The target was the bacterial CRISPR-associated exonuclease Cas4.

Target sequence: MRGHDLTVTDVRQHVYCPRIPYYRYNMPLERPVTAKMDLGKEEHESAAAKEARRTLKAYGIKKGERRFGVNLYSEHLRLRGKIDMVIFTPQEVIPVEYKMTSGVGLHHKCQLAAYAMLAEHTCSRTVSRAFAYLTPAKRAVEIPITAAMRDYVRKVLEELRASMEREQLPGPTPYRKRCTGCEYRRFCGDVLTGGS

Starting minibinder sequence: MSEIERLFAEIEREAARVLGGSPEKMREAEEILALLRIAAEQQLSKEERRQLRHEVARKLQRLQGLVENAEEERHVQIMIKLIHLVGNQ

In silico complex, binder last:
Amino acid sequence: MRGHDLTVTDVRQHVYCPRIPYYRYNMPLERPVTAKMDLGKEEHESAAAKEARRTLKAYGIKKGERRFGVNLYSEHLRLRGKIDMVIFTPQEVIPVEYKMTSGVGLHHKCQLAAYAMLAEHTCSRTVSRAFAYLTPAKRAVEIPITAAMRDYVRKVLEELRASMEREQLPGPTPYRKRCTGCEYRRFCGDVLTGGS
Amino acid sequence: MSEIERLFAEIEREAARVLGGSPEKMREAEEILALLRIAAEQQLSKEERRQLRHEVARKLQRLQGLVENAEEERHVQIMIKLIHLVGNQ
Repeated sequence: MRGHDLTVTDVRQHVYCPRIPYYRYNMPLERPVTAKMDLGKEEHESAAAKEARRTLKAYGIKKGERRFGVNLYSEHLRLRGKIDMVIFTPQEVIPVEYKMTSGVGLHHKCQLAAYAMLAEHTCSRTVSRAFAYLTPAKRAVEIPITAAMRDYVRKVLEELRASMEREQLPGPTPYRKRCTGCEYRRFCGDVLTGGS
Repeated sequence: MSEIERLFAEIEREAARVLGGSPEKMREAEEILALLRIAAEQQLSKEERRQLRHEVARKLQRLQGLVENAEEERHVQIMIKLIHLVGNQ
């Protein structure tokens, strides 16, 4: 990655735990072979389930154009990303991201707001809402893209850039449950610090 | 004695007992400590600190792949604590 361009994944990861971008950029690790095998499990999703999340009906939209795997970039934000789907209606541009989670956390909302800001740059249209499609629940969750969320995205970008420049290990997430599945758990060592 | 100094001493004291059955584990651990000594004791440029940090990361990841039991894991976790303390000096 160029020294100043970030990705929407970086934004989501920073909100989830600031140490994850540290281990990706400042103290980078080679990915293990088993992590590559885990990346293939969505390829076994049934054709019916895959089609369901791609329909306009899943989002309560009657008419619109869908585009998939859309690359977005903003020179102003120095930010890029690839979103799962974008829905275009005469009145709206609506980003959609598929999630394997049971709910939508702040890191997901921040991710979608970042995609919205990128889409606005690309399409020269305001984005008022986005959707997280929760694949296990087969349900779309509407996320309003507010001024407050846009400001938060800008704050996260500032924090990420400052952290990358400092090149020091930042403090971890206060939400210890996130550490259970973290691929950096063994390298970080913080998973055992809940009481010490 | 600083926490950094205490960790260096503890790791050096225990390394032969915990890892000494494997020349490869010992070599990787000793090389990490040598790099950390340089980082803790020398004034390094930002570029030199970055290069050293990347080399430590590669060696640590290799050592972690060699770990076979809980005692070795604990030893490596103490090394990880030292790595992060030295890196944040």

Every structure and binding outcome described here came from computation rather than experiment.

The Lys25Ala variant, altered in binder helix 2, was predicted to bind the target about as well as the starting design. Neither lysine nor alanine made steady contact with Cas4, which probably explained why losing a long, charged side chain mattered so little. The replacement was not kept.

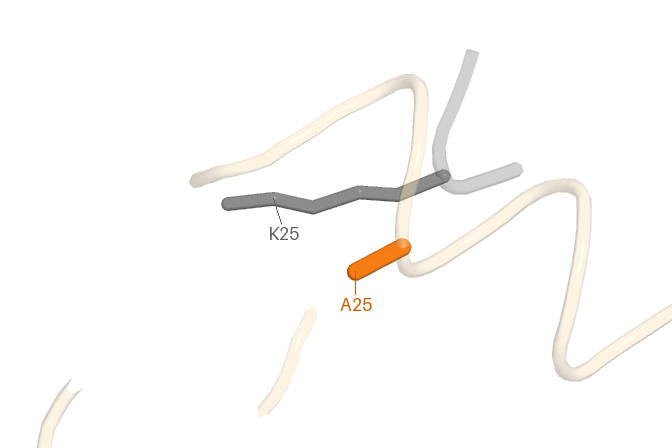
Binder replacement Lys25Ala, with the old side chain in gray and the new one in orange; target residues, blue in the close-ups, were too distant to be drawn here. Only one of the repeated predictions is pictured each time, with dashes for its possible hydrogen bonds; the text follows the consensus of the predictions, so the two can differ.

For Leu60Gln, Gln61Phe, Val67Met and Ile83Pro together, the predicted outcome was a large loss of affinity relative to the starting design. In helix 3, binder Gln61 had rested against target Leu29 and Glu30 and hydrogen-bonded to the Glu30 backbone. Binder Leu60 in the same helix, Val67 in the following loop and Ile83 in helix 4 had only grazed target Phe187, Arg186 and Met27, respectively. The variant could not be placed on the target with confidence. Phenylalanine lacks glutamine's hydrogen-bonding amide, and proline tends to disrupt helices, but the responsible change could not be singled out. None was retained.

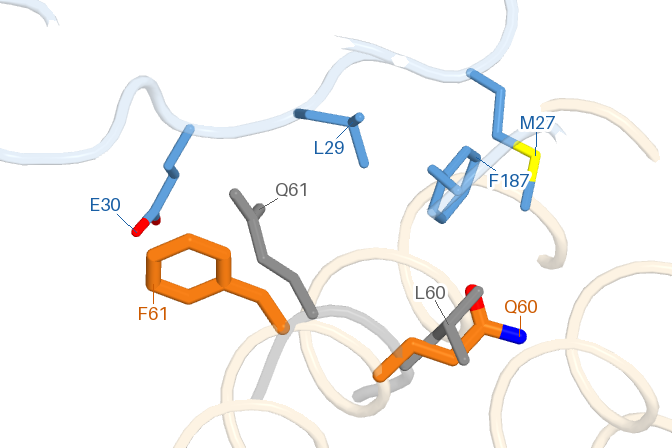
Gln61Phe and Leu60Gln near target Met27, Leu29, Glu30 and Phe187, with the variant laid onto the earlier design's pose.

With Arg53Asn installed in helix 3, the binder was expected to be far inferior to the starting design. The arginine had formed a salt bridge with target Glu167, hydrogen-bonded to the backbone of target Asn26, and lain against both residues and Met27. Asparagine, short and neutral, probably supplied neither the reach nor the charge for this arrangement. No reliable pose emerged, and Arg53 stayed.

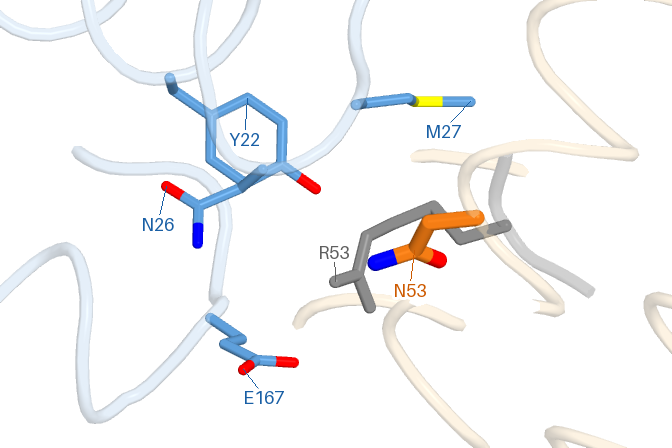
Arg53Asn with target Tyr22, Asn26, Met27 and Glu167.

With Arg53Leu, Ile83Ser, His84Phe and Asn88His, modelled binding came out weaker than for the starting design. Binder Leu53 kept none of the arginine's contacts, and Ser83 had no steady partner. Further along helix 4, Phe84 lay against target Tyr23, Met27, Leu169 and Phe187 but lacked the histidine's hydrogen bond to Tyr23. Binder His88 preserved the hydrogen bonds to target Gln168 and Leu169 while losing the packing against Leu169. Elsewhere, binder His54 gained contact with target Met27, and binder Lys46 lost its hydrogen bond to the backbone of target Glu165. Removal of Arg53 plausibly contributed, though its share was uncertain, and the set was discarded.

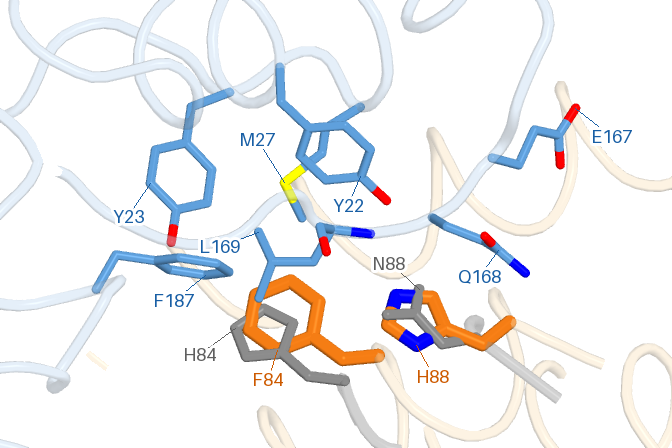
His84Phe and Asn88His among target residues including Tyr23, Met27, Gln168, Leu169 and Phe187.

Against Cas4, the Arg53His variant was predicted to be a much worse binder than the starting design. It yielded no dependable pose. Histidine is shorter than arginine and mostly uncharged at neutral pH, so it was probably no better able than asparagine to link target Asn26 and Glu167. Arginine again remained.

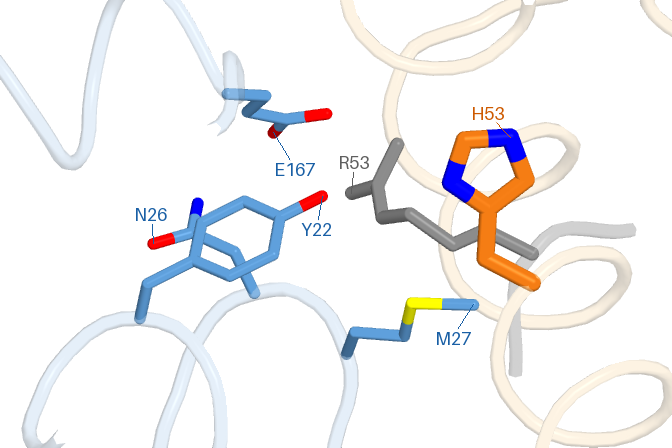
Arg53His with target Tyr22, Asn26, Met27 and Glu167.

For Ala57Leu, in helix 3, the prediction was a steep fall in affinity from that of the starting design. The alanine methyl group had sat directly against target Met27, whereas the leucine variant had no trustworthy placement. This suggested that the helix approached the target too closely to accommodate a larger side chain. Alanine was kept.

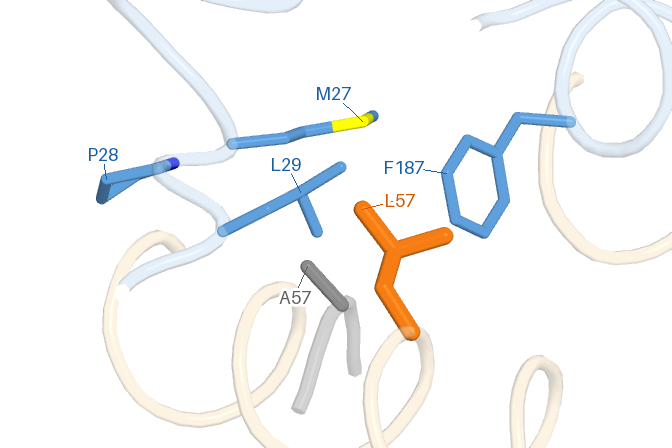
Ala57Leu with target Met27, Pro28, Leu29 and Phe187.

Once Gln64Leu was installed in helix 3, the binder was expected to be superior to the starting design. Leucine gave up the glutamine side chain's hydrogen bond to the backbone of target Arg186. It retained the bond from its own backbone to that residue, along with the packing against target Arg186 and Phe187. A nonpolar, helix-favoring side chain may have better suited the aromatic ring and the aliphatic stem of the arginine. This variant became the best design so far.

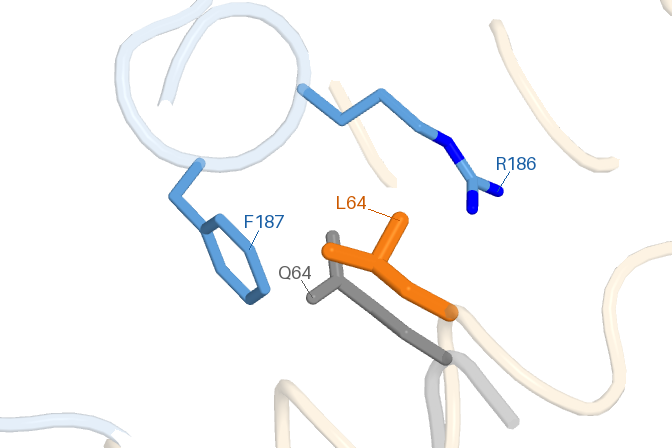
Gln64Leu with target Arg186 and Phe187.

With Gly87Phe in helix 4, computed binding came out stronger than for the best design so far. Glycine had only brushed target Gln168, and phenylalanine made similarly faint contact with target Glu167 and Gln168, so direct contacts explained little. Binder Ile83 did settle against target Met27, and replacing a flexible glycine may have steadied the helix. Phe87 was carried forward with Leu64.

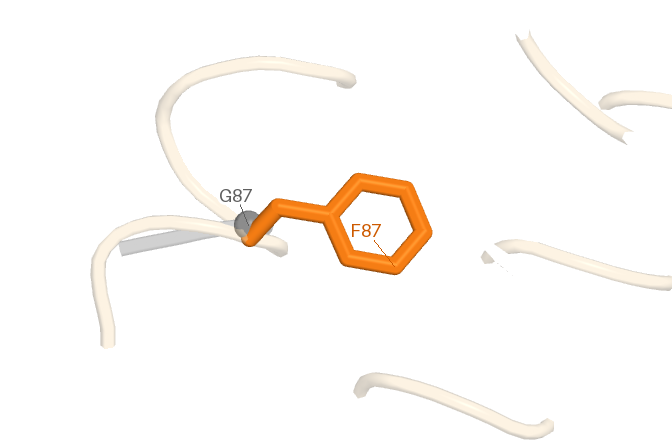
Gly87Phe, with no target residue near enough to be drawn.

The Ala57Asp variant was predicted to bind the target far less well than the best design so far. Its position on Cas4 could not be modelled confidently. Where alanine had met target Met27, aspartate introduced both bulk and a charge, which would probably be costly to bury against methionine. It was not adopted.

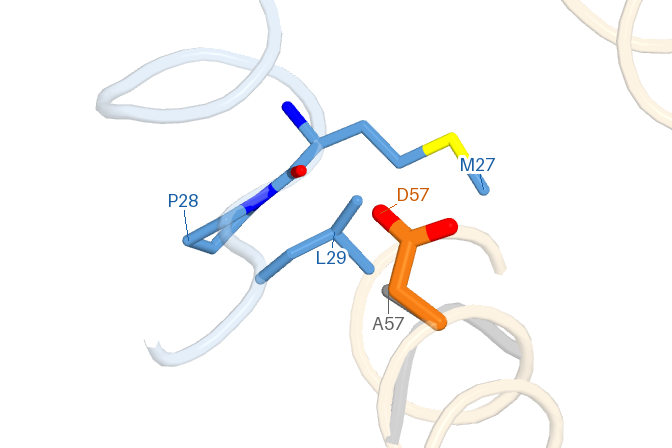
Ala57Asp near target Met27, Pro28 and Leu29, with the variant laid onto the earlier design's pose.

For Leu64Pro, the predicted outcome was a loss of affinity against the best design so far. Proline still lay against target Arg186 and Phe187, but the backbone hydrogen bond to Arg186 disappeared. Hydrogen bonds from binder His84 to target Phe187 and from binder Asn88 to target Gln168 were also lost, although binder Ala57 and His84 gained packing with target Pro28 and Cys188, respectively. Proline may have distorted helix 3 enough to disturb helix 4 as well. Leucine was retained.

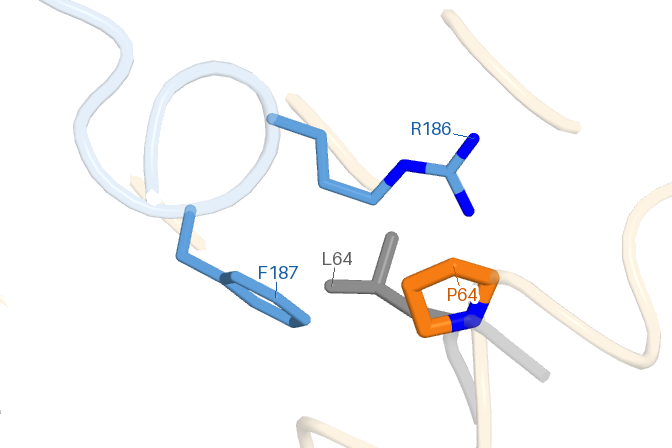
Leu64Pro with target Arg186 and Phe187.

With His54Arg, Leu64Gln, Glu73Asp and Gln77Arg installed, the binder was expected to be greatly inferior to the best design so far. In helix 3, Arg54 stayed against target Pro28 but lost the hydrogen bond to the backbone of target Asn26, while Gln64 kept its packing without the backbone bond to target Arg186. In helix 4, Asp73 preserved the salt bridge to Arg186, but Arg77 lost the glutamine's bond to that residue's backbone and found no steady partner. The missing hydrogen bonds offered a plausible collective explanation, and all these replacements were dropped.

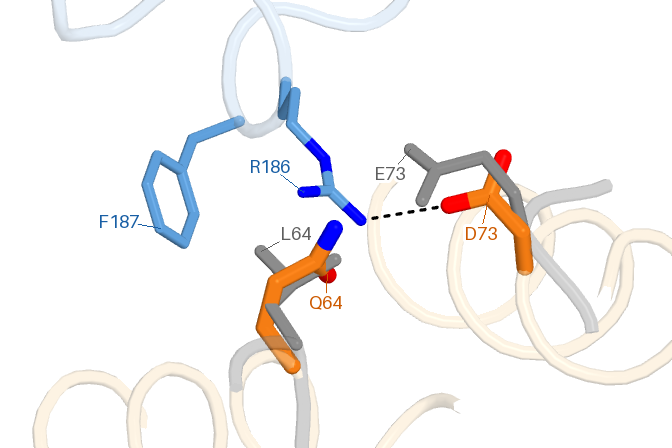
Leu64Gln and Glu73Asp with target Arg186 and Phe187.

With Ile80Val in helix 4, predicted binding was stronger than for the best design so far. Isoleucine had pressed against target Phe187, whereas valine only skimmed target Arg186, Phe187, Cys188 and Gly189. These lighter contacts did not themselves explain the gain, although a smaller nonpolar side chain may have eased crowding. Valine was carried forward.

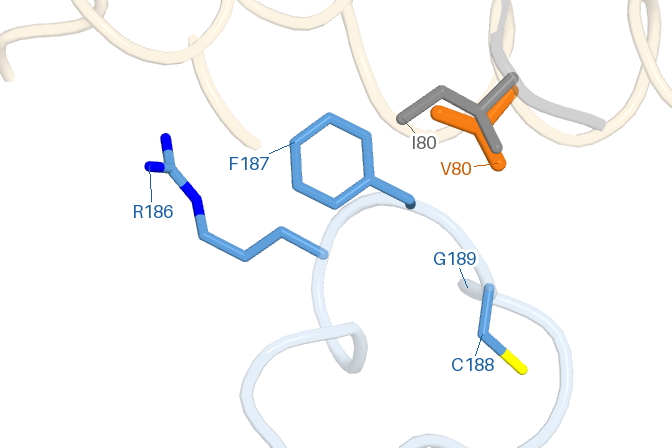
Ile80Val with target Arg186, Phe187, Cys188 and Gly189.

The Leu60Tyr variant was computed to be a far poorer binder of Cas4 than the best design so far. Like leucine, tyrosine lay against target Phe187, and it added a hydrogen bond to the backbone of target Arg186. Binder Gln61 and Val80 also gained packing, while binder Asn88 lost its backbone bond to target Gln168. The contacts did not account for so large a decline, though the bulky ring may have strained the fit. Leu60 stayed.

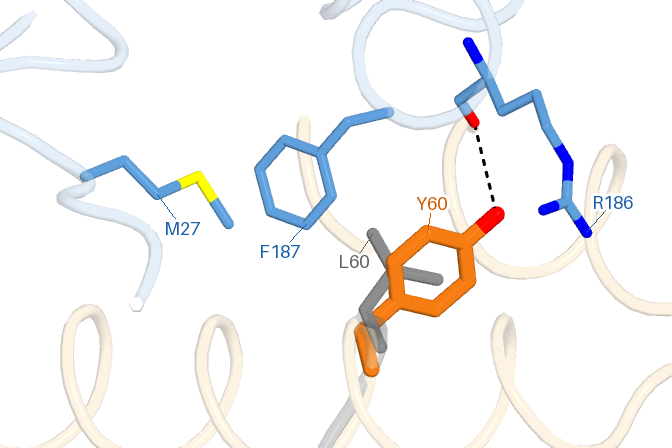
Leu60Tyr with target Met27, Arg186 and Phe187.

For Lys46Arg and Gln51Lys in helix 3, combined with Met79Leu and Leu85Ala in helix 4, the prediction was a gain of affinity over the best design so far. Binder Arg46 kept the lysine's hydrogen bond and salt bridge to target Glu165 and added a salt bridge to target Glu167, as suited a broad guanidinium group facing an acidic patch. The other replaced positions had no steady target contact before or after. Binder Val80 now nestled against target Phe187, Cys188 and Gly189, while binder His84 lost contact with target Tyr23. No replacement was tested alone, so the gain belonged to the set, which was kept whole.

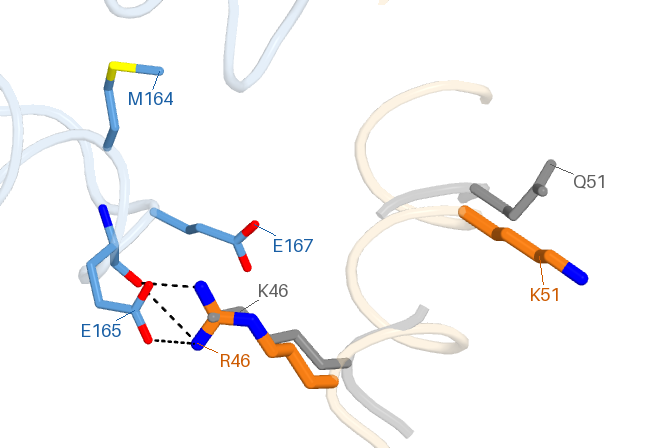
Lys46Arg and Gln51Lys with target Met164, Glu165 and Glu167.

With Val80Asn in place, the binder was expected to be inferior to the best design so far. Asparagine hydrogen-bonded to the backbone of target Arg186 and stayed against Phe187 and Gly189, but no longer against Cys188. Binder Lys81 lost its contact with target Gly189, although binder Ile83 and His84 regained theirs with target Met27 and Tyr23. The new bond may not have repaid the cost of removing water from a polar amide. Valine remained.

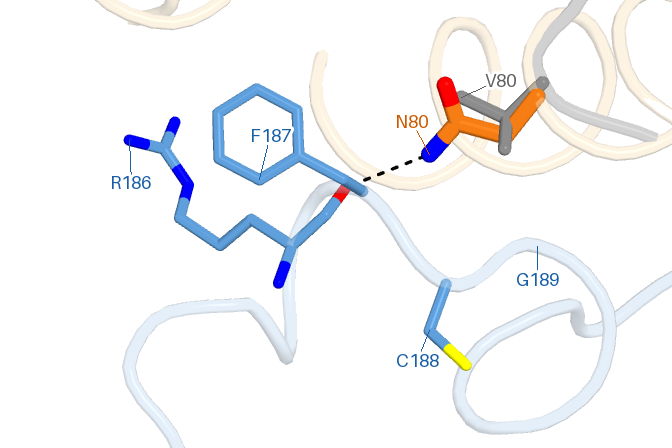
Val80Asn with target Arg186, Phe187, Cys188 and Gly189.

With Val80Ala, modelled binding came out about equal to that of the best design so far. Alanine made only glancing contact with target Arg186, Phe187 and Gly189. However, binder Gln77 gained packing with Arg186 and a hydrogen bond to the Gly189 backbone, and binder His84 bonded to target Tyr23, perhaps offsetting the looser fit. The position appeared to tolerate either small nonpolar residue, and valine was left in place.

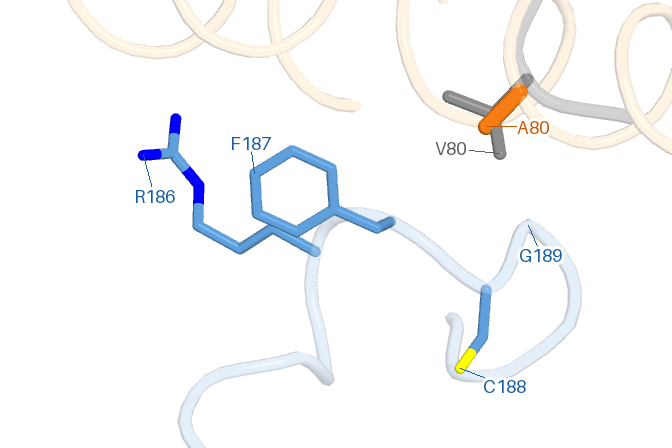
Val80Ala with target Arg186, Phe187, Cys188 and Gly189.

The Arg74Lys variant was predicted to be about as good a binder as the best design so far. Neither side chain at this helix 4 position engaged the target steadily, and the positive charge was conserved, consistent with a neutral result. The replacement was not taken up.

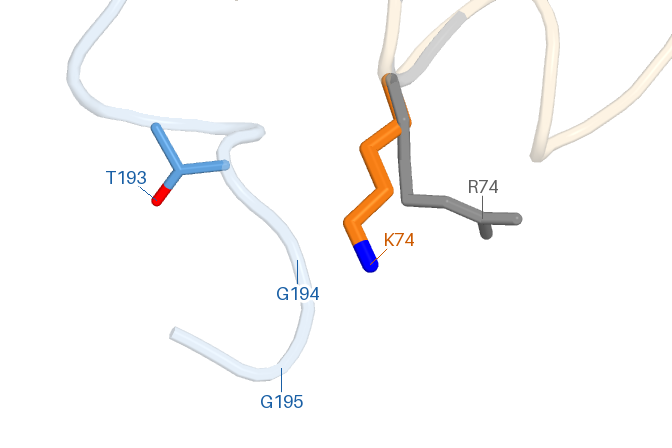
Arg74Lys with target Thr193, Gly194 and Gly195.

For Ala57Asp, tried again on the updated best design so far, the predicted outcome was a large loss of affinity. This time aspartate was modelled against target Met27, but the pose shifted. Binder Arg46 lost its salt bridge to target Glu165 and its packing with Glu167, and binder Arg53 lost its hydrogen bond to target Asn26. New bonds from binder Gln61 and His84 to the backbones of target Pro28 and Cys188 apparently did not compensate. The result again suggested that position 57 had little room for more than a methyl group, and alanine was retained.

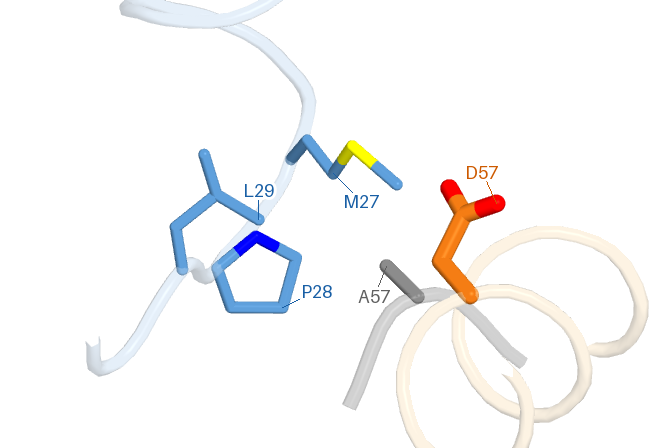
Ala57Asp with target Met27, Pro28 and Leu29.

The best design overall carried Lys46Arg, Gln51Lys, Gln64Leu, Met79Leu, Ile80Val, Leu85Ala and Gly87Phe. It was predicted to bind far better than the starting design, and its interface was modelled with confidence.

Final sequence: MSEIERLFAEIEREAARVLGGSPEKMREAEEILALLRIAAEQQLSREERRKLRHEVARKLQRLLGLVENAEEERHVQILVKLIHAVFNQ

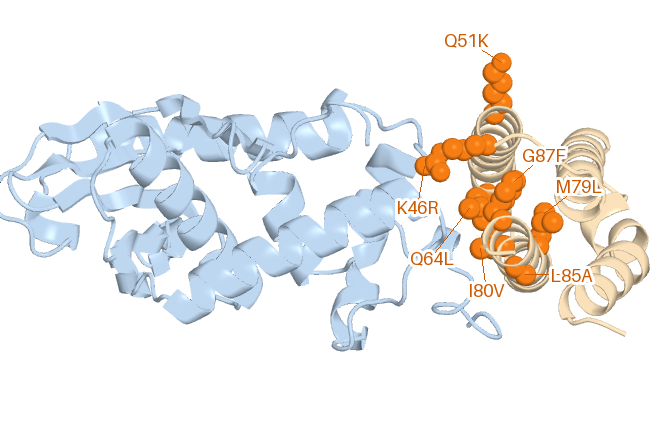
The whole final complex, with the target in pale blue, the binder in pale orange and the side chains that differed from the start as orange spheres.

Taken together, the predictions favored a binder whose helices 3 and 4 presented a closely fitted nonpolar center to target Met27 and Phe187. On the binder, this meant alanine at position 57, leucine at positions 60 and 64, and a small nonpolar residue, valine or alanine, at position 80. Phenylalanine was preferred to glycine at position 87, despite making little direct contact.

Around that center, the favored design paired charges and bonded to the target backbone. Binder Arg46, Arg50 and Arg53 faced the acidic patch of target Glu165 and Glu167, with the clearest evidence supporting Arg53, while binder Glu73 paired with target Arg186. Binder His54, Gln61, Gln77, His84 and Asn88 hydrogen-bonded to the backbones of target Asn26, Glu30, Arg186, Phe187 and Leu169, respectively, although these binder positions were only ever changed in combination. The predictions argued against shortening and neutralizing binder Arg53, adding bulk or charge at position 57, or placing tyrosine at position 60, proline at position 64 or asparagine at position 80. Near target Phe187, they favored a nonpolar side chain of suitable size over one that offered an extra hydrogen bond.